Minibinder design against a Cellvibrionales PLAT domain-containing protein

The target was a PLAT domain-containing protein from Cellvibrionales, possibly a single domain of it. Its site consisted mostly of loops, with exposed aromatic side chains among acidic ones.

Target sequence: MDKFLITSSSSNEQFIFSQRDGEFFRFEVVGEAIRATGKVSTYTDEFGIANLFTKVSELESTWDGAESWKSLEGEFEITLTCNSTGHVTIQVKLTQWNGGSEDWHIIVHLNTELGQLQKVAGEARAFFSA

Starting 68-residue minibinder: NVLDPPDASVLAAERGRDANGRHIFVIRLRSKEDGEEHVVQVRAEPGEALNEYILLRALVRFRKLRAQ

Predicted starting complex, target first:
């Protein structure tokens, strides 16, 4: 698919993965108060994000600790945590480093549920496999 | 163990500082496709020697520039 969307279970926040071109894709977060975007490289782990979601979806249960993926250059890090009642938090750190000139980063969280993870993993596989 | 990607040659690498004084390597790469050269910056720790991880990140930045 041309886009992979993760929609919050508790707000209008969305994580949007799009414009896949070889090792690159564009990530965007859209929320009520913030919108940010960045180009992300998947070198040398093209399926790492899809594999991350697949891994947690196949547990079919809660888990302890964090499961994460980080881009080689560090511009993108995605982390999945789960509490004991099956509430899943997806954290993204998106960093723009411009050689020290007007650099920025954001850390955003998106709420979802265990029951959504198989759907999300399937969509991630479709996006990163195309 | 020399990095030899299909799309670029590393021509030079030297230490430097970014605009905020953070340690970097300034790395010059040449495209194997058309011979065009690009200079990229890669963050480094103080005293960090040039290594494969730095070169891989330089390659990513090179590819990002060429994809613009």
């Amino acid at each position: 698919m041309d886009k992979f969307l993760i929609t919050s279970s508790s707000s209008n926040e969305q994580f949007i993965f799009s414009q896949r071109d070889g090792e690159f894709f564009r990530f965007e977060v859209v929320g009520e108060a913030i919108r940010a975007t960045g180009k992300v490289s998947t070198y040398t782990d093209e399926f790492g994000i899809a594999n991350l979601f697949t891994k947690v979806s196949e547990l079919e249960s809660t888990w302890d600790g964090a499961e994460s993926w980080k881009s080689l250059e560090g511009e993108f890090e995605i982390t999945l945590t789960c509490n004991s009642t099956g509430h899943v938090t997806i954290q993204v750190k998106l960093t723009q480093w411009n050689g020290g000139s007007e650099d920025w980063h954001i850390i955003v969280h998106l709420n979802t549920e265990l029951g959504q993870l198989q759907k999300v993993a399937g969509e991630a596989r479709a996006f990163f496999s195309a | 163990n020399v990095l030899d990607p299909p799309d670029a040659s590393v021509l030079a690498a030297e230490r430097g500082r970014d605009a905020n004084g953070r340690h970097i390597f300034v790395i010059r790469l040449r495209s194997k496709e058309d011979g065009e050269e690009h200079v990229v910056q890669v963050r480094a720790e103080p005293g960090e020697a040039l290594n494969e991880y730095i070169l891989l990140r330089a390659l990513v930045r090179f590819r990002k520039l060429r994809a613009q």

All structures and effects on binding were computed, so they are presumably sensible estimates, but none was measured.

Initially, the binder's strands gathered D18, I24, Q41 and R43 around target W97, while its loop residues A19 and N20 hydrogen-bonded to the backbone of target G99 and G100. The binder's helix laid L56, L59 and V60 against target Y43, and its R61, R63 and K64 formed salt bridges with target glutamates. Each variant was made from and compared with the current lead, the best design up to that point.

1. N20R/R43P was predicted to impair binding. Binder R20 still touched target G100 but lacked the asparagine's hydrogen bond to its backbone, and P43 stayed against target W97. Elsewhere, binder A19, L56 and R57 lost their packing against target G100, Y43 and E73, respectively. Proline suits strands poorly and may have unsettled the binder, although its effect was not isolated.

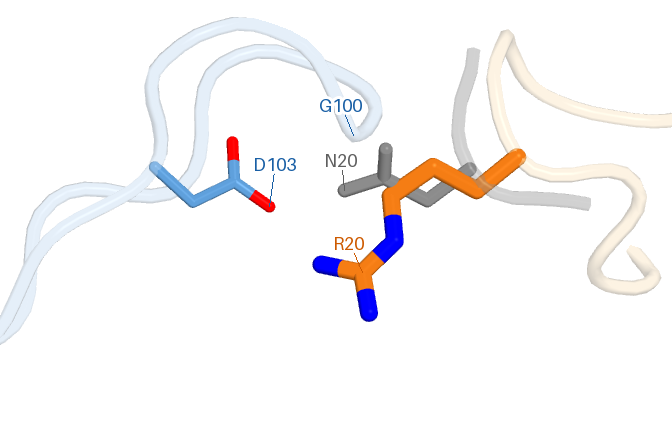
N20R near target G100 and D103, with the old side chain gray, the new one orange and target residues blue. Throughout, dashed lines are the polar contacts of just the one model drawn; the text follows the consensus of the predictions, so the two can differ.

2. D18S/R43V was strongly disfavored by the calculation. Binder D18 had hydrogen-bonded to target W97 and rested against W97 and G99, while R43 had also lain against the tryptophan. The variant could not be placed reliably, so it is only an inference that the shorter side chains left that ring poorly held.

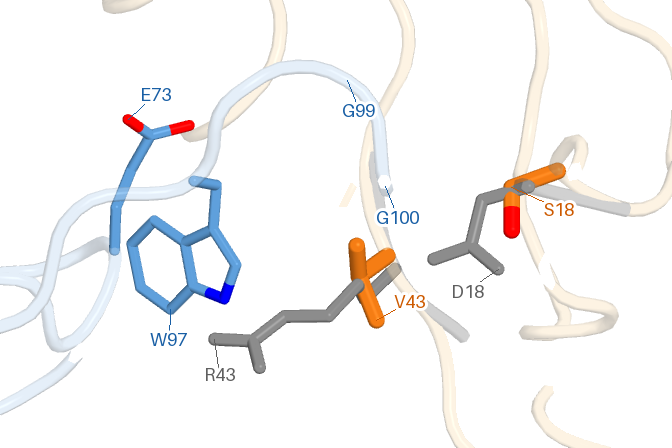
D18S/R43V with target E73, W97, G99 and G100.

3. R63V/A67I made binding much less likely, by the model. Binder R63 had paired with target E23 and leaned on F24, whereas A67 had only grazed target F24 and K39. No dependable pose emerged. Valine cannot form the salt bridge, and isoleucine may have been too bulky at the helix end.

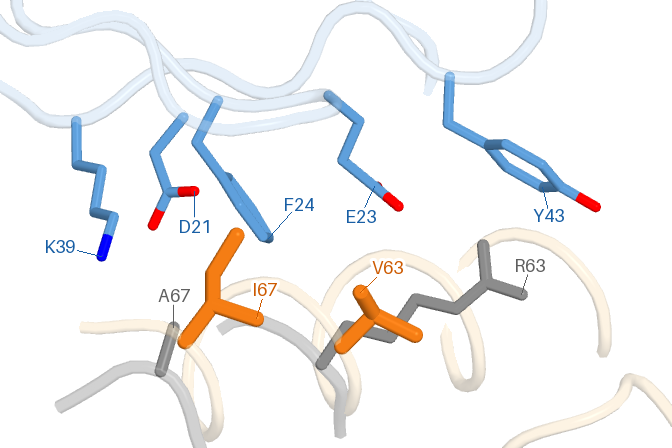
R63V/A67I laid onto the earlier design's pose, near target E23, F24 and K39.

4. A19V/Q41K/K64D was predicted to bind far worse. Binder A19 had bonded backbone to backbone with target G99, Q41 had touched W97, and K64 had bridged to E73 and E75. The new contacts were uncertain. An aspartate facing those glutamates would probably be repelled, though the other mutations may have contributed.

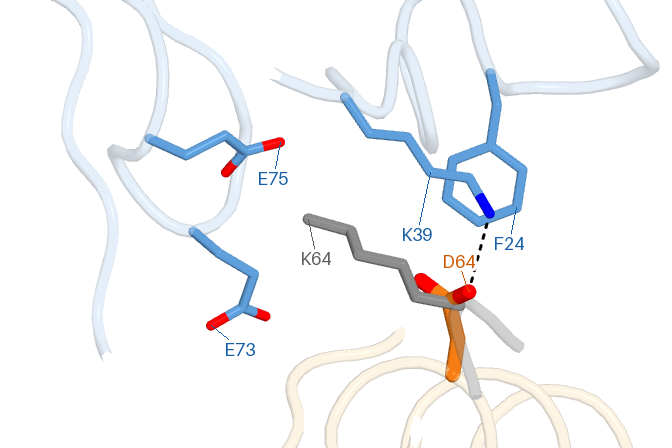
K64D among target F24, K39, E73 and E75.

5. With D18L/R57N, the modelled interface deteriorated sharply, leaving no trustworthy pose. Leucine's side chain cannot reproduce the hydrogen bond from binder D18 to target W97, and asparagine lacks the reach with which binder R57 had covered target L72 and E73. Either loss could have been responsible.

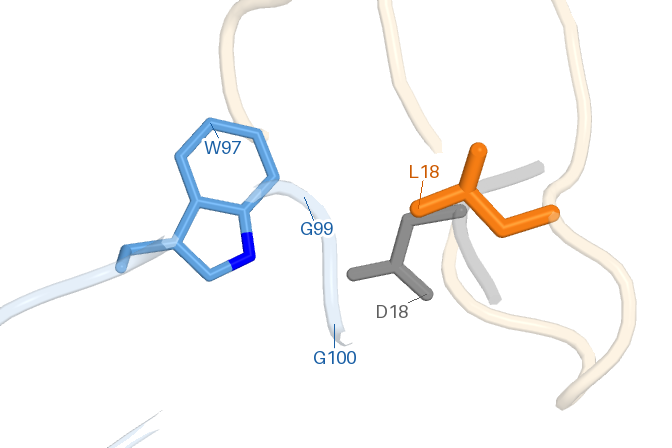
D18L superimposed on the earlier design's pose, beside target W97, G99 and G100.

6. R22K/R43L was predicted to improve binding and replaced the starting design as the current lead. Binder position 22 had no consistent target contact before or after, while L43 lay against target W97 as the arginine had. Leucine plausibly offered the indole ring a better nonpolar partner, but the unchanged contacts at these positions did not establish which mutation helped.

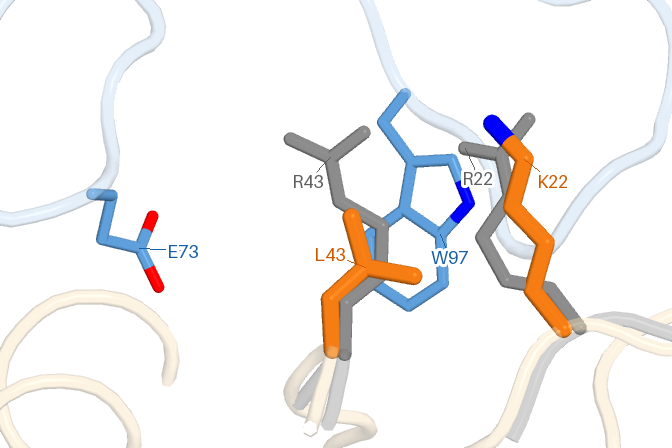
R43L and R22K with target E73 and W97.

7. Y53R/R61K was disfavored by the calculation. Binder R53 stayed against target L72 without the tyrosine's hydrogen bond to its backbone. Binder K61 kept the salt bridge to target E73 but lost the bond that R61 made to the W97 backbone in the current lead. Target E73 also exchanged binder K64 for R57 as a salt-bridge partner. Preserving the charge at 61 may not have been enough, since arginine has a broader hydrogen-bonding group than lysine.

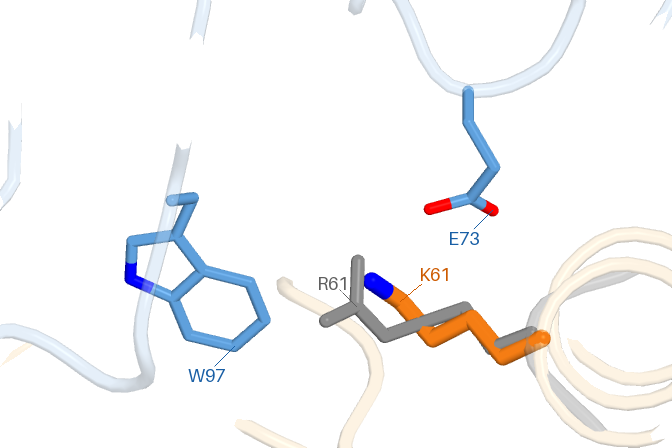
R61K beside target E73 and W97.

8. R57N/L59W/K64N was much less likely to bind, by the model, which found no convincing arrangement for it. Binder K64 had touched target F24, bonded to the K39 backbone and paired with E73 and E75. Removing positive charges at both 57 and 64 probably suited this acidic patch poorly. The tryptophan also added bulk where binder L59 had only brushed target Y43.

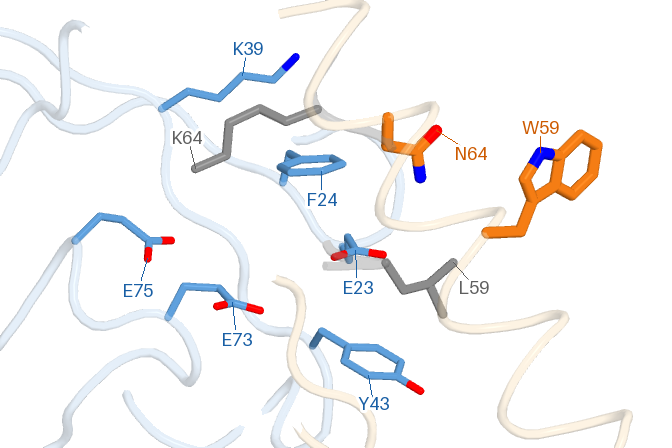
K64N and L59W with target F24, K39, Y43, E73 and E75.

9. D18E/R57E was predicted to impair binding severely. Binder position 57 had lain against target L72 and E73, so reversing its charge could have caused repulsion. Glutamate at binder position 18 kept the charge, but its extra length may have spoiled the hydrogen bond to target W97. The pose was too uncertain to check either idea.

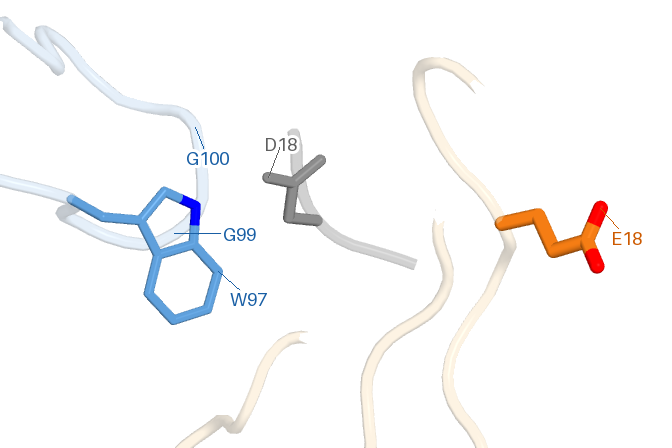
D18E overlaid on the earlier design's pose, with target W97, G99 and G100.

10. With N20R/A67S, the modelled interface improved, and this variant became the current lead. Binder S67 hydrogen-bonded to target K39 and met F24, where alanine had scarcely reached K39. Binder R20 retained the bond to the target G100 backbone this time, although K64 lost its salt bridge to E73. The small hydroxyl side chain plausibly supplied the gain, and the result suggested that proline had been the greater problem in variant 1.

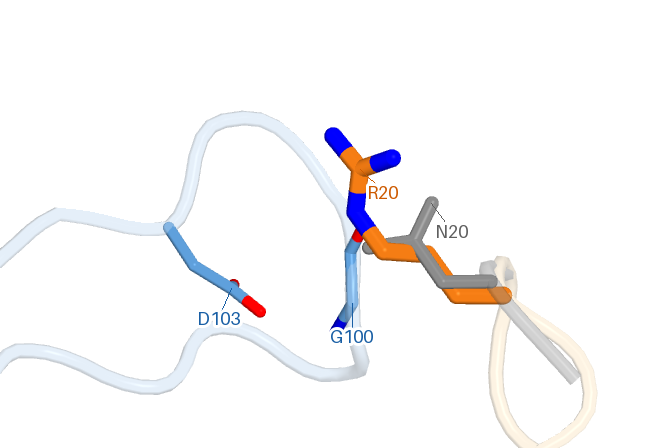
N20R next to target G100 and D103.

11. K22R/L59I/K64R was predicted to bind worse. Binder R22 only grazed target G100, and I59 lost the leucine's faint contact with Y43. Binder R64 kept target F24 and E75 but gave up the packing and backbone hydrogen bond at K39. Across the interface, binder D18 let go of target W97 and G99. These losses could explain the outcome, but could not be traced to one mutation.

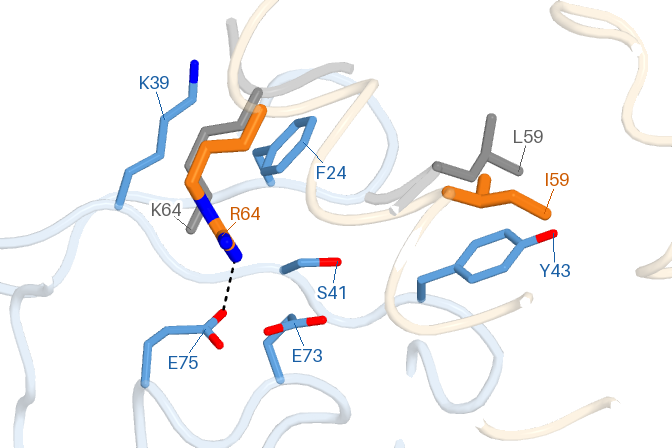
K64R and L59I with target F24, K39, Y43 and E75.

12. The calculation strongly disfavored R20H/R61Y and gave it no reliable placement. Binder R61 had lain against both target E73 and W97, forming a salt bridge with the former that tyrosine cannot make. Histidine may also have missed the hydrogen bond between binder R20 and the target G100 backbone.

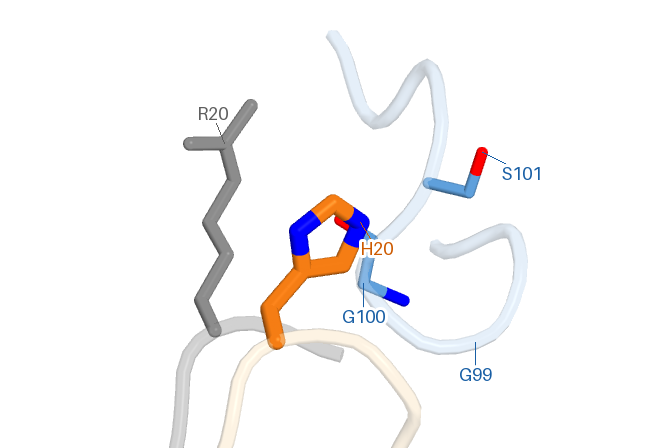
R20H alongside target G99, G100 and S101.

13. Q41L/K64L was predicted to bind far worse, and its position on the target was unresolved. Leucines might in principle have preserved the packing of binder Q41 on target W97 and of K64 on F24. However, a nonpolar side chain at 64 could neither pair with target E75 nor hydrogen-bond to the K39 backbone, a likely cost.

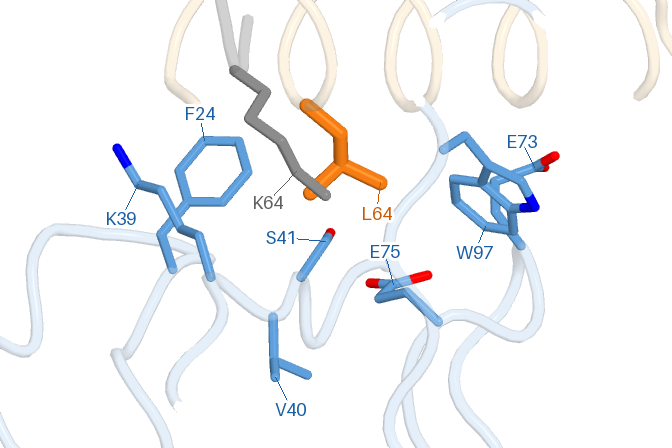
K64L amid target F24, K39, E73 and E75.

14. Q41N/R63Q caused the modelled interface to deteriorate greatly. The shorter binder N41 hardly reached target W97, and Q63 stayed on F24 without the salt bridge to E23. Binder V60 and R61 lost their packing and salt bridge, respectively, with target E73, and S67 left F24. New bonds from binder Y53 to the target L72 backbone and from R57 to E73 apparently did not compensate.

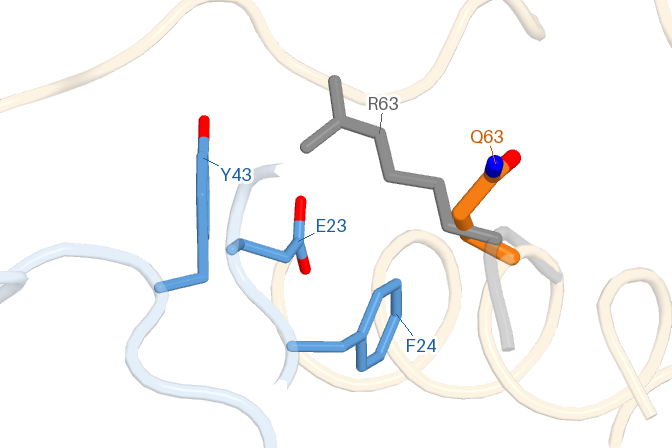
R63Q with target E23, F24 and Y43.

15. D18G/R61K was far less likely to bind, by the model. Binder G18 had no lasting target contact, whereas aspartate had engaged W97 and G99, and binder S67 slipped off target F24. Because K61 preserved the arginine's contacts with target E73 and W97, removal of the aspartate seemed the likelier cause, though R61K had also been part of a disfavored variant earlier.

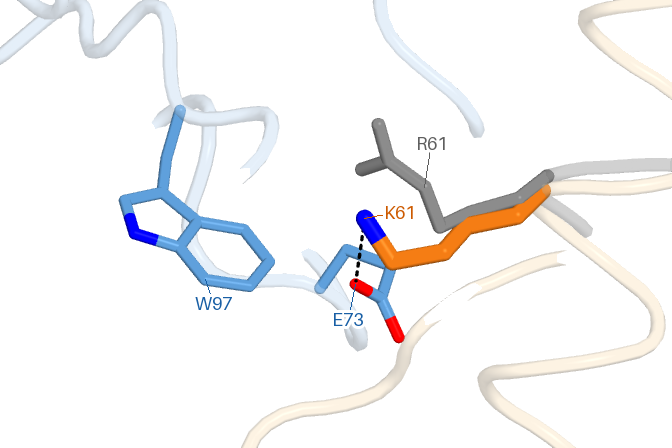
R61K shown with target E73 and W97.

16. K22R/Y53T/K64R was favored by the calculation and became the current lead. Binder R22 formed a salt bridge with target D103, and R64 paired with E73 as well as E75 while retaining F24 and the K39 backbone bond. Binder T53 only skimmed target L72, but R57 now bonded to that residue's backbone, and target F24 gained binder V60 as it lost S67. Both arginines had appeared in variant 11 without these new salt bridges, so their value seemed to depend on the residues at binder positions 53 and 59.

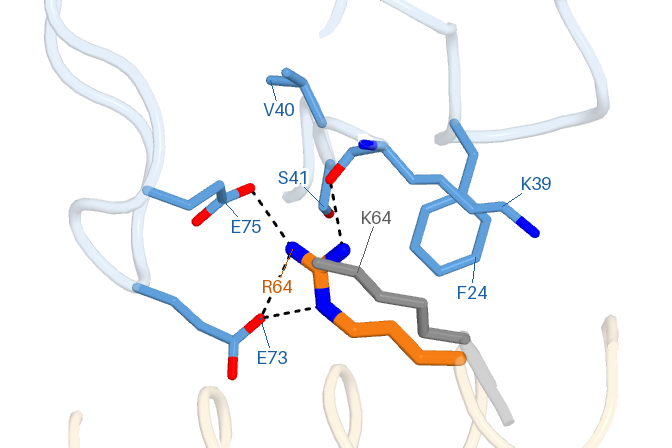
K64R surrounded by target F24, K39, E73 and E75.

17. R64T/S67D was predicted to impair binding. Binder T64 touched only target F24, losing the bonds to K39, E73 and E75. Binder D67 made marginal contact with target K39 despite their opposite charges, where serine had hydrogen-bonded. Binder L59 and V60 also left target Y43 and F24, and R57 replaced R61 in the salt bridge to E73. The helix probably needed its long, basic side chain at 64 to stay well seated.

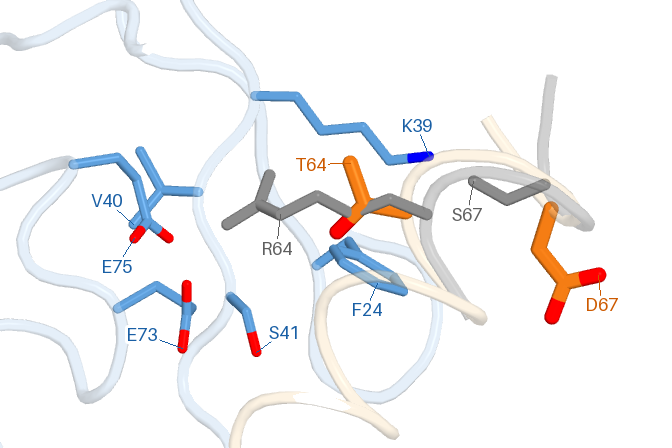
R64T/S67D with target F24, K39, E73 and E75.

18. R20K/L59R/R63W was predicted to bind much worse. Binder K20 lost the hydrogen bond to target G100, R59 left Y43, and W63 kept F24 but could not pair with E23. Binder R57 traded its bond to the target L72 backbone for a salt bridge to E73, which lost its pairing with R61 and packing with V60. Added packing of binder R64 against target K39 and V40 apparently fell short of offsetting these losses.

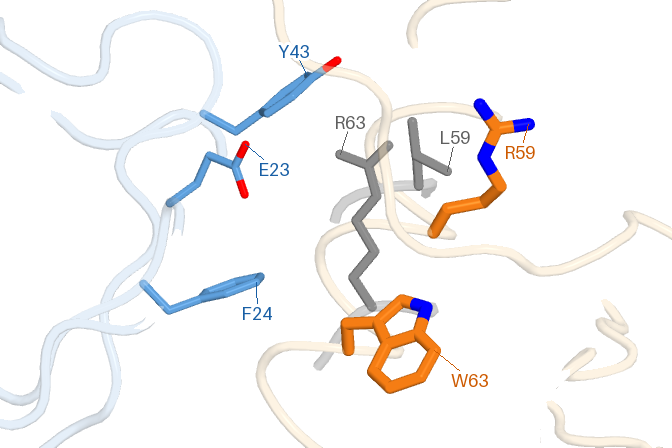
R63W and L59R near target E23, F24 and Y43.

The best design overall was variant 16, predicted to bind far better than the start, with a confidently modelled interface. It carried N20R/R43L/Y53T/K64R/A67S, position 22 having returned to its original arginine.

Final sequence: NVLDPPDASVLAAERGRDARGRHIFVIRLRSKEDGEEHVVQVLAEPGEALNETILLRALVRFRRLRSQ

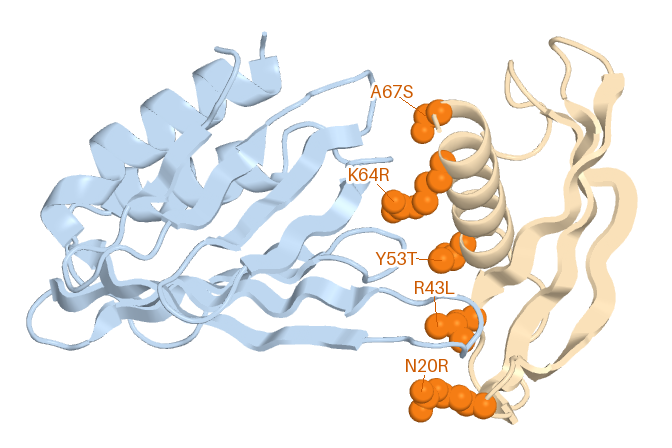
The whole final complex, with the target pale blue, the binder pale orange and side chains that differ from the start as orange spheres.

Mutations always came in groups, so preferences at single positions remained inferences. Around target W97, the predictions favored a hydrogen-bonding aspartate at binder position 18, with packing from I24, Q41 and L43. Binder A19 and R20 held the backbone of target G99 and G100, and R22 reached D103.

Along the binder's helix, they favored aliphatic L56, L59 and V60 over target Y43, flanked by long, basic side chains: R57 at target L72, R61 at E73 and W97, R63 at E23, and R64 at E73 and E75. A small, polar S67 suited target K39, and tyrosine at binder position 53 was dispensable in the final setting. The changes to avoid, by the model, were replacing binder D18, Q41 or R61, putting proline in the strand at 43, and removing positive charge at 57, 63 or 64.